Engineer: The target is L-rhamnose mutarotase from Oceanobacillus iheyensis: MKRKGFIMTVYPDKHDEYEKRHNEIWPEMVAELKKHGAHNYSIFLDKQTNQLFGYIEIEDEEKWSKMAETSINQKWWKFMKPVMKTNSDDSPVSTDLTEVFHMD

The starting antibody Fv is: VH: EVQLVQSGAEVKKPGESLKISCKGSGYKDDSAAVGWVRQMPGKGLEWMGIITYYAAFKRYSPSFQGQVTISADKSITTAYLQWSSLKASDTAMYYCARYDFLSDDDDGPLWGQGTLVTVSS VL: DIVMTQTPLSSPVTLGQPASISCRSSQSLLLMENLQLLSWLQQRPGQPPRLLIYEASNRDSGVPDRFSGSGAGTDFTLKISRVEAEDVGVYYCMQDYYSHWTFGGGTKVEIK

A model of the two together, with the target as the first chain:
């Protein structure tokens, strides 16, 4: 499995709504993530900077790359658009991080 | 043709265990969710919980948390509702419903035929 | 938890006359844009529930056009333009917002 870290941005007045929407994540969204090889997906919020730190483990890069094409993921991106910074295709604005330490 | 077929009616005594089933057929995508719904005699519909086949992701209604177990076997597209110790108050009709809420493939919930559970001494 | 309130509880109707059923939710059922997470179900005597209307206003396949749904946000209405004998039963509104299902208390439609 590969580990991935990334940063996204929530709007300053949307912290609670961002958390609420994830606490009430759609069952079909969870099923699709698992189908595409996602494990141990966590998102952490820095309330002072409005940064969201994502951590995910994936089984396979090619399999994971197809998640974005799914109908459920596209609907999820559109649903989340009002609460976070997004690109013109509704995907989250995201910066990949370099792993600098890991311990089992 | 998409179908949900539930297991047959059950007559049980208080304290007995029971597992009823809801088998899906005729659809290709196993990412769908299945909900369980109770209808007590002469009463309305009550949501018990929901499960996905693939991820086994599940969520219970607060009223049913700890009262029942919902499970699934994706290899046969079957969802289950299970009691470890039945009470007379569990006498009801139990429905499953398949819902692919945000998929382009479905319009809304498809309902099973129901399983009547009678618990009496 | 979202609370769904249906009125009336009972709707005795003369054959061929209209019926109107109201459903109010404790919070908006608008998910995004024009997507209302509200369905109407029909339960005929001795039968499982059947989907009539989804997304507030869309008739399910095979549902007669005398059934119509309207409303948005928190207030929704099911109308039967001319009640027929086969329309006898209990009607429920249902929501599936945030992966929880909530049903209204039901409205019994019967011929008087």
């Amino acid at each position: 499995m590969k580990r991935k870290g990334f940063i996204m941005t929530v709007y300053p007045d949307k912290h609670d709504e961002y958390e609420k929407r994830h606490n009430e994540i759609w069952p079909e969204m969870v099923a699709e993530l698992k189908k595409h090889g996602a494990h141990n997906y966590s998102i952490f919020l820095d309330k002072q900077t409005n940064q969201l730190f994502g951590y995910i483990e994936i089984e396979d890069e090619e399999k994971w790359s197809k998640m974005a094409e799914t109908s459920i993921n596209q609907k999820w991106w559109k649903f989340m658009k009002p609460v976070m910074k997004t690109n013109s295709d509704d995907s989250p604005v995201s910066t990949d991080l370099t792993e600098v330490f890991h311990m089992d | 043709e998409v179908q949900l077929v539930q297991s047959g009616a059950e007559v049980k005594k208080p304290g007995e265990s029971l597992k009823i089933s809801c088998k899906g057929s005729g659809y290709k995508d196993d990412s769908a969710a299945v909900g369980w719904v109770r209808q007590m005699p002469g009463k309305g519909l009550e949501w018990m919980g929901i499960i996905t086949y693939y991820a086994a992701f599940k969520r219970y209604s607060p009223s049913f948390q700890g009262q029942v177990t919902i499970s699934a076997d994706k290899s046969i597209t079957t969802a289950y509702l299970q009691w470890s110790s039945l009470k007379a108050s569990d006498t009801a009709m139990y429905y499953c419903a398949r819902y692919d809420f945000l998929s382009d493939d479905d319009d809304g919930p498809l309902w099973g035929q129901g399983t009547l559970v009678t618990v009496s001494s | 938890d979202i609370v769904m309130t249906q009125t009336p509880l009972s709707s005795p109707v003369t054959l061929g006359q209209p019926a109107s059923i109201s459903c109010r939710s404790s919070q908006s059922l608008l998910l995004m844009e024009n997507l209302q997470l509200l369905s109407w179900l029909q339960q005929r005597p001795g039968q499982p529930p059947r989907l009539l209307i989804y997304e507030a206003s869309n008739r399910d396949s095979g549902v007669p056009d005398r059934f119509s749904g309207s409303g948005a946000g928190t207030d929704f209405t099911l109308k039967i333009s001319r009640v027929e004998a086969e329309d006898v039963g209990v009607y429920y509104c249902m929501q599936d917002y945030y992966s929880h299902w909530t049903f209204g208390g039901g409205t019994k439609v019967e011929i008087k």

How does it sit?

Analyst: Every structure and binding outcome here is computed, not measured. Numbering runs sequentially along each chain. The Fv covers a mostly helical patch. Heavy Ile50, Thr52 and Phe57 gather around target Pro27, heavy Asp29 forms a salt bridge with target Lys35, and light Leu31 lies against target Trp26 and Phe79.

Engineer: What do heavy p.Thr52Ile, heavy p.Arg59Tyr and light p.Leu31Met do?

Analyst: Heavy Thr52 touches target Pro27 and Ala31, heavy Arg59 hydrogen-bonds to target Asn23's backbone, and light Leu31 meets that aromatic pair. Computed binding goes down. No reliable pose emerges, so the cause stays open.

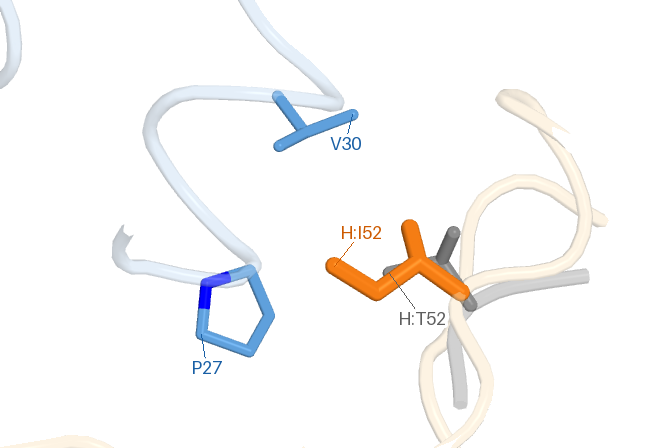
Heavy p.Thr52Ile near target Pro27 and Val30, binders overlaid, with the old side chain gray, the new orange and target residues blue. In every panel, a dashed line is a polar contact in that particular model; some don't hold up in repeat predictions, and the text doesn't count them.

Engineer: And heavy p.Ser31Thr, heavy p.Tyr54Lys and light p.Met32Phe?

Analyst: Heavy Ser31 grazes target Glu28, Ala31, Glu32 and Lys35. Heavy Tyr54 rests on target Lys34 and Lys35, and light Met32 on target Lys75, Lys78 and Phe79. The trial ranks lower, with uncertain placement. A lysine facing lysines may be repelled.

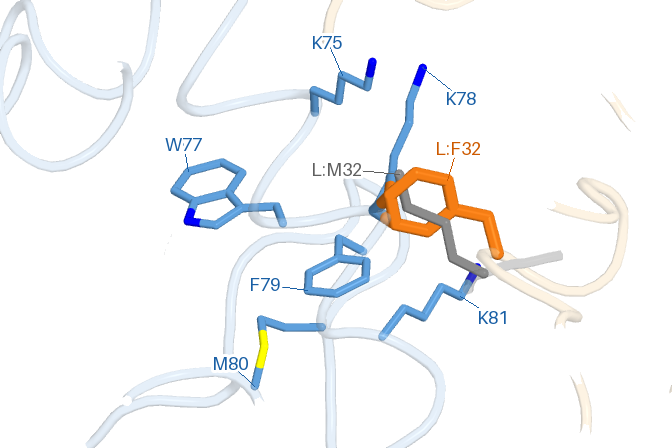
Light p.Met32Phe, binders overlaid, with target Lys75, Lys78 and Phe79.

Engineer: What about just heavy p.Ser31Thr and light p.Met32Phe?

Analyst: The same serine and methionine contacts are at stake, and the result is again a predicted loss. The pair therefore loses even without the lysine, though no dependable pose shows why.

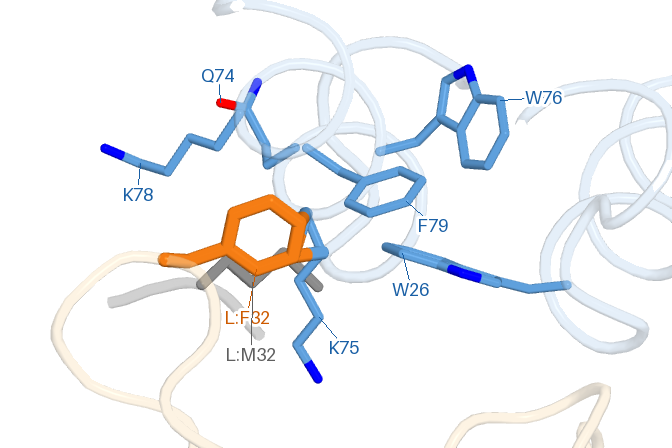
Light p.Met32Phe, binders overlaid, with target Trp26, Lys75, Lys78 and Phe79.

Engineer: How about heavy p.Asp29Trp, heavy p.Tyr54Trp and light p.Ser99Arg?

Analyst: Heavy Asp29 pairs with target Lys35, heavy Tyr54 lies along target Lys34 and Lys35, and light Ser99 touches target Pro27. These swaps are expected to hurt. The geometry is unresolved, but added bulk and a missing salt bridge are plausible causes.

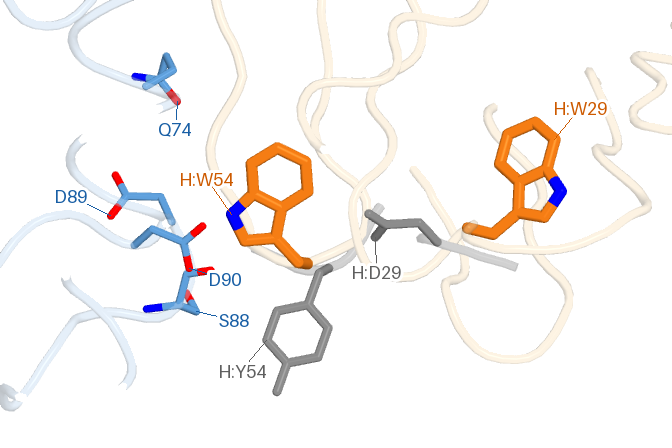
Heavy p.Tyr54Trp and p.Asp29Trp, binders overlaid, with target Gln74, Ser88, Asp89 and Asp90.

Engineer: What comes of heavy p.Phe57Met and p.Leu102Phe?

Analyst: Heavy Phe57 covers target Pro27 and Val30, and heavy Leu102 meets target Ile72. The pair is predicted to be harmless, ranking about level, so the start remains the running best. Methionine keeps the old contacts and adds target Ile25, while the new phenylalanine adds target Trp26, Glu28 and Lys75. The bridge to target Lys35 passes from heavy Asp29 to heavy Asp30. Both positions seem to tolerate another hydrophobic side chain, without profiting from the wider contact.

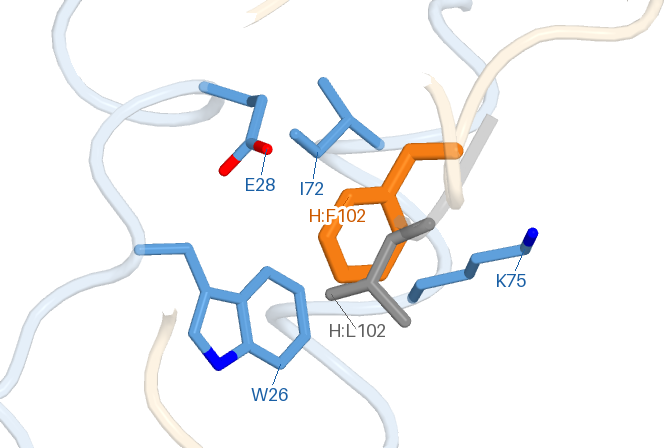
Heavy p.Leu102Phe with target Trp26, Glu28, Ile72 and Lys75.

Engineer: And heavy p.Phe57Asp with p.Ser103Arg?

Analyst: Heavy Phe57 sits on target Pro27 and Val30, while heavy Ser103 has no lasting contact. Computed binding goes down, and the pose is unsure. Burying a carboxylate against that nonpolar patch is probably costly.

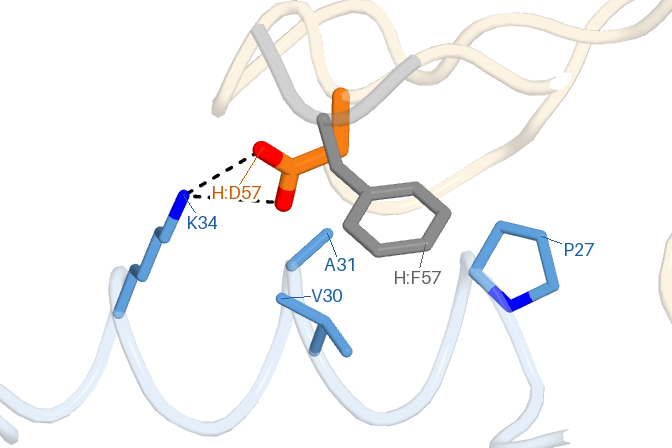
Heavy p.Phe57Asp with target Pro27, Val30, Ala31 and Lys34.

Engineer: What of heavy p.Ser31Tyr and p.Phe57Leu?

Analyst: The serine skims the helix around target Glu32, and the phenylalanine covers target Pro27 and Val30. This trial probably ranks lower. Tyrosine might crowd the helix, or leucine fit less well, but no trustworthy pose settles it.

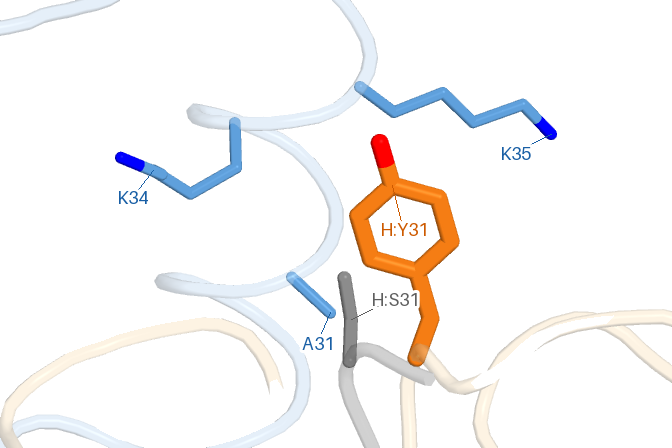
Heavy p.Ser31Tyr, binders overlaid, with target Ala31, Lys34 and Lys35.

Engineer: How do heavy p.Arg59Ser and p.Phe101Tyr fare?

Analyst: Heavy Arg59 reaches target Asn23's backbone. Heavy Phe101 leans on target Glu28 and hydrogen-bonds to it through its own backbone. The pair is predicted to be harmful, with no clear docking. Serine may be too short to replace the arginine's bond.

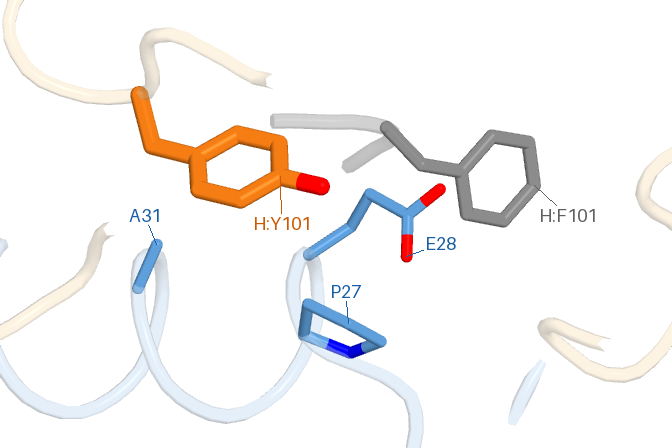
Heavy p.Phe101Tyr, binders overlaid, with target Pro27, Glu28 and Ala31.

Engineer: And heavy p.Val34Ile, p.Tyr54Glu and p.Ala56Leu?

Analyst: Only the tyrosine has steady contacts, with target Lys34 and Lys35. There is a slight predicted gain, and this becomes the running best. Heavy Glu54 touches both lysines and target Ala31, while the other new residues make no steady contact. Elsewhere, light Tyr98 reaches target Phe79, and heavy Ala55 leaves target Val30 and Ala31. An acid plausibly suits the lysines, though no salt bridge appears and the swap is not isolated.

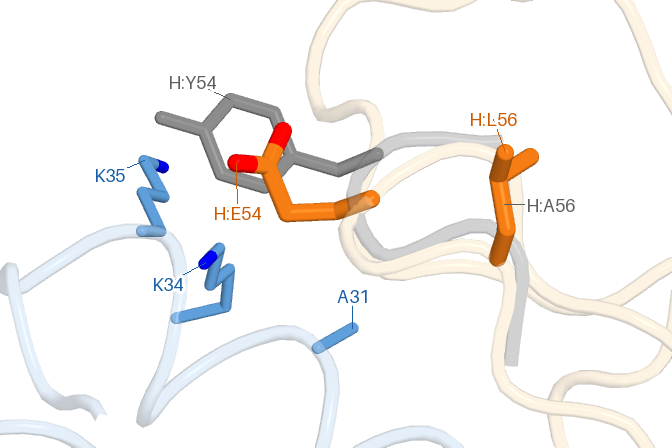
Heavy p.Tyr54Glu and p.Ala56Leu with target Ala31, Lys34 and Lys35.

Engineer: From there, what do heavy p.Ser31Thr and light p.Tyr98Lys do?

Analyst: Heavy Ser31 now hydrogen-bonds to target Glu32, and light Tyr98 lies against target Lys20, Glu24 and Phe79. Computed binding goes down sharply, leaving no credible pose. Lysine may sacrifice the ring's packing while bringing positive charge near target Lys20.

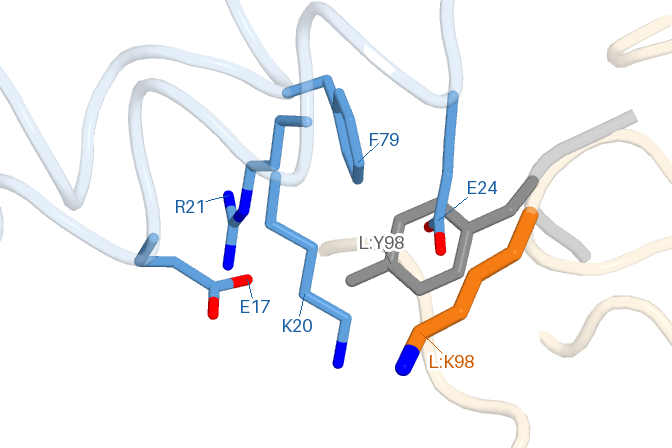
Light p.Tyr98Lys with target Glu17, Lys20, Arg21, Glu24 and Phe79.

Engineer: What about heavy p.Asp29Ser, heavy p.Phe57Asp and light p.Ser99Gly?

Analyst: Heavy Asp29 bridges to target Lys35, though close to the like-charged target Glu32. Heavy Phe57 and light Ser99 share target Pro27, the ring also covering target Val30. The trial ranks far lower. Placement is unreliable, but losing the bridge and putting charge on the nonpolar patch could both contribute.

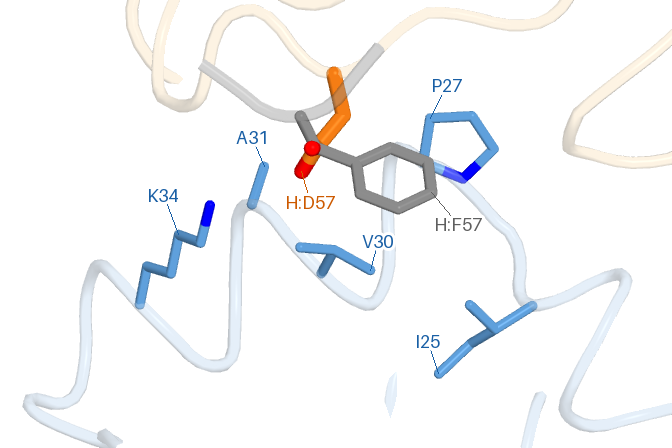
Heavy p.Phe57Asp with target Ile25, Pro27, Val30, Ala31 and Lys34.

Engineer: And heavy p.Ser31Val, p.Asp100Ile and p.Ser103Asp?

Analyst: Heavy Ser31 bonds to target Glu32, heavy Asp100 sits near another acid, target Glu28, and heavy Ser103 brushes target Lys75. The predicted loss is large, despite removing that like-charge pairing. No firm pose explains it, though valine lacks the serine's hydrogen-bonding hydroxyl.

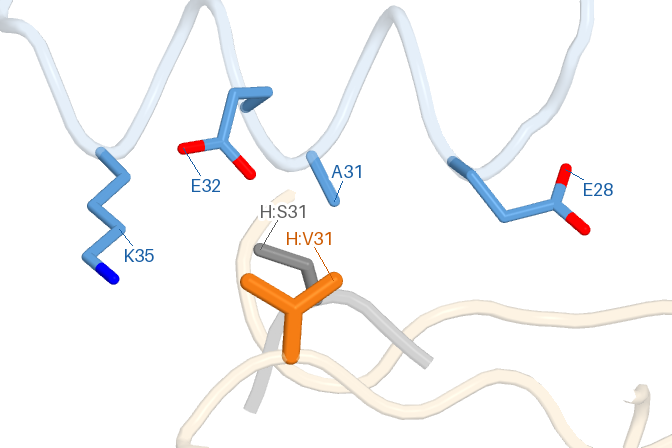
Heavy p.Ser31Val with target Glu28, Ala31, Glu32 and Lys35.

Engineer: How about heavy p.Ser103Arg and light p.Met32Tyr?

Analyst: In the running best, heavy Ser103 brushes target Lys75 and light Met32 touches only target Lys78. Computed binding goes up greatly, and both swaps carry forward. Light Tyr32 spreads over target Lys75, Lys78 and Phe79. Heavy Arg103 finds no steady partner, and heavy Asp104 loses its bonds to target Ser71 and Lys75. The ring may suit the lysines' long nonpolar stems, but phenylalanine there appears in losing trials, so the hydroxyl or the accompanying swaps may matter.

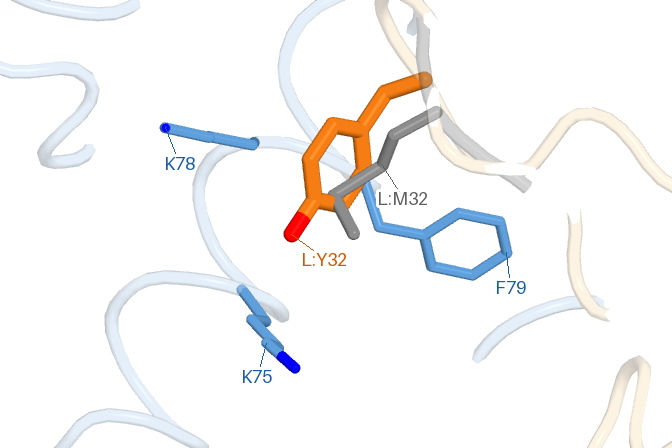
Light p.Met32Tyr with target Lys75, Lys78 and Phe79.

Engineer: What do heavy p.Ser31Thr and p.Phe101His do?

Analyst: Heavy Ser31 bonds to target Glu32. Heavy Phe101 now rests against target Trp26, Ile72 and Lys75, its backbone bonding to that lysine. The trial ranks far higher and becomes the running best. Heavy Thr31 nestles against target Ala31, Glu32 and Lys35. Heavy His101 touches and hydrogen-bonds to target Trp26 and Glu28, with backbone bonds to target Glu28 and Lys75. Heavy Ala33 and Tyr99 meet target Pro27 as heavy Phe57 shifts to target Ile25. Histidine's ring nitrogens likely suit this partly polar site, though threonine may share the credit.

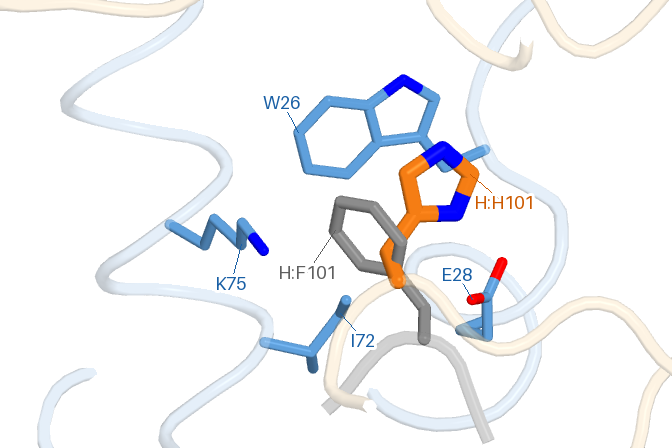
Heavy p.Phe101His with target Trp26, Glu28, Ile72 and Lys75.

Engineer: Which design is best overall?

Analyst: This one, which ranks far higher than the start and has a confidently predicted interface. It carries heavy p.Ser31Thr, p.Val34Ile, p.Tyr54Glu, p.Ala56Leu, p.Phe101His and p.Ser103Arg, plus light p.Met32Tyr: VH: EVQLVQSGAEVKKPGESLKISCKGSGYKDDTAAIGWVRQMPGKGLEWMGIITYEALFKRYSPSFQGQVTISADKSITTAYLQWSSLKASDTAMYYCARYDHLRDDDDGPLWGQGTLVTVSS VL: DIVMTQTPLSSPVTLGQPASISCRSSQSLLLYENLQLLSWLQQRPGQPPRLLIYEASNRDSGVPDRFSGSGAGTDFTLKISRVEAEDVGVYYCMQDYYSHWTFGGGTKVEIK

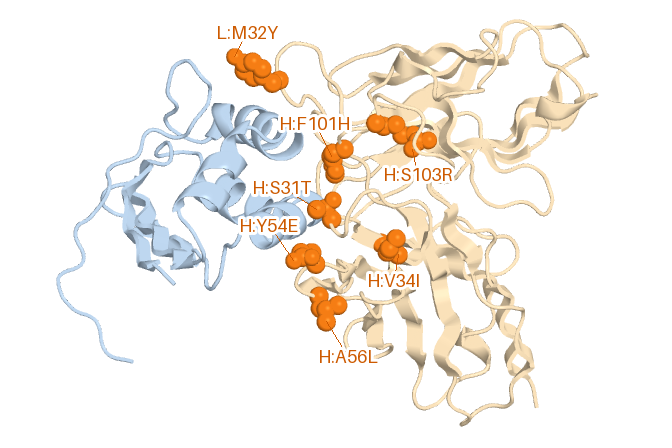
The whole final complex, target pale blue and binder pale orange, with side chains that differ from the start as orange spheres.

Engineer: What does this target want from a binder?

Analyst: The predictions favor nonpolar cover over target Ile25, Pro27 and Val30, supplied by heavy Ile50, Thr52 and Phe57, with methionine tolerated at heavy 57. Beside that, they favor a hydrogen-bonding histidine at heavy 101 for target Trp26 and Glu28. Near target Lys34 and Lys35, they prefer acids at heavy 29 and 54 and a small hydroxyl-bearing residue at heavy 31. On the light chain, they favor Leu31 against target Trp26 and Phe79, Tyr32 against target Lys78, and Tyr98 and Ser99 around target Glu24.

Aspartate at heavy 57, lysine at heavy 54 or light 98, and removing heavy Asp29 are expected to be risky. All these swaps come in groups, so single preferences remain inferences. Heavy p.Ser31Thr and p.Ser103Arg each appear in both predicted losses and large predicted gains, so judge a swap together with the design around it.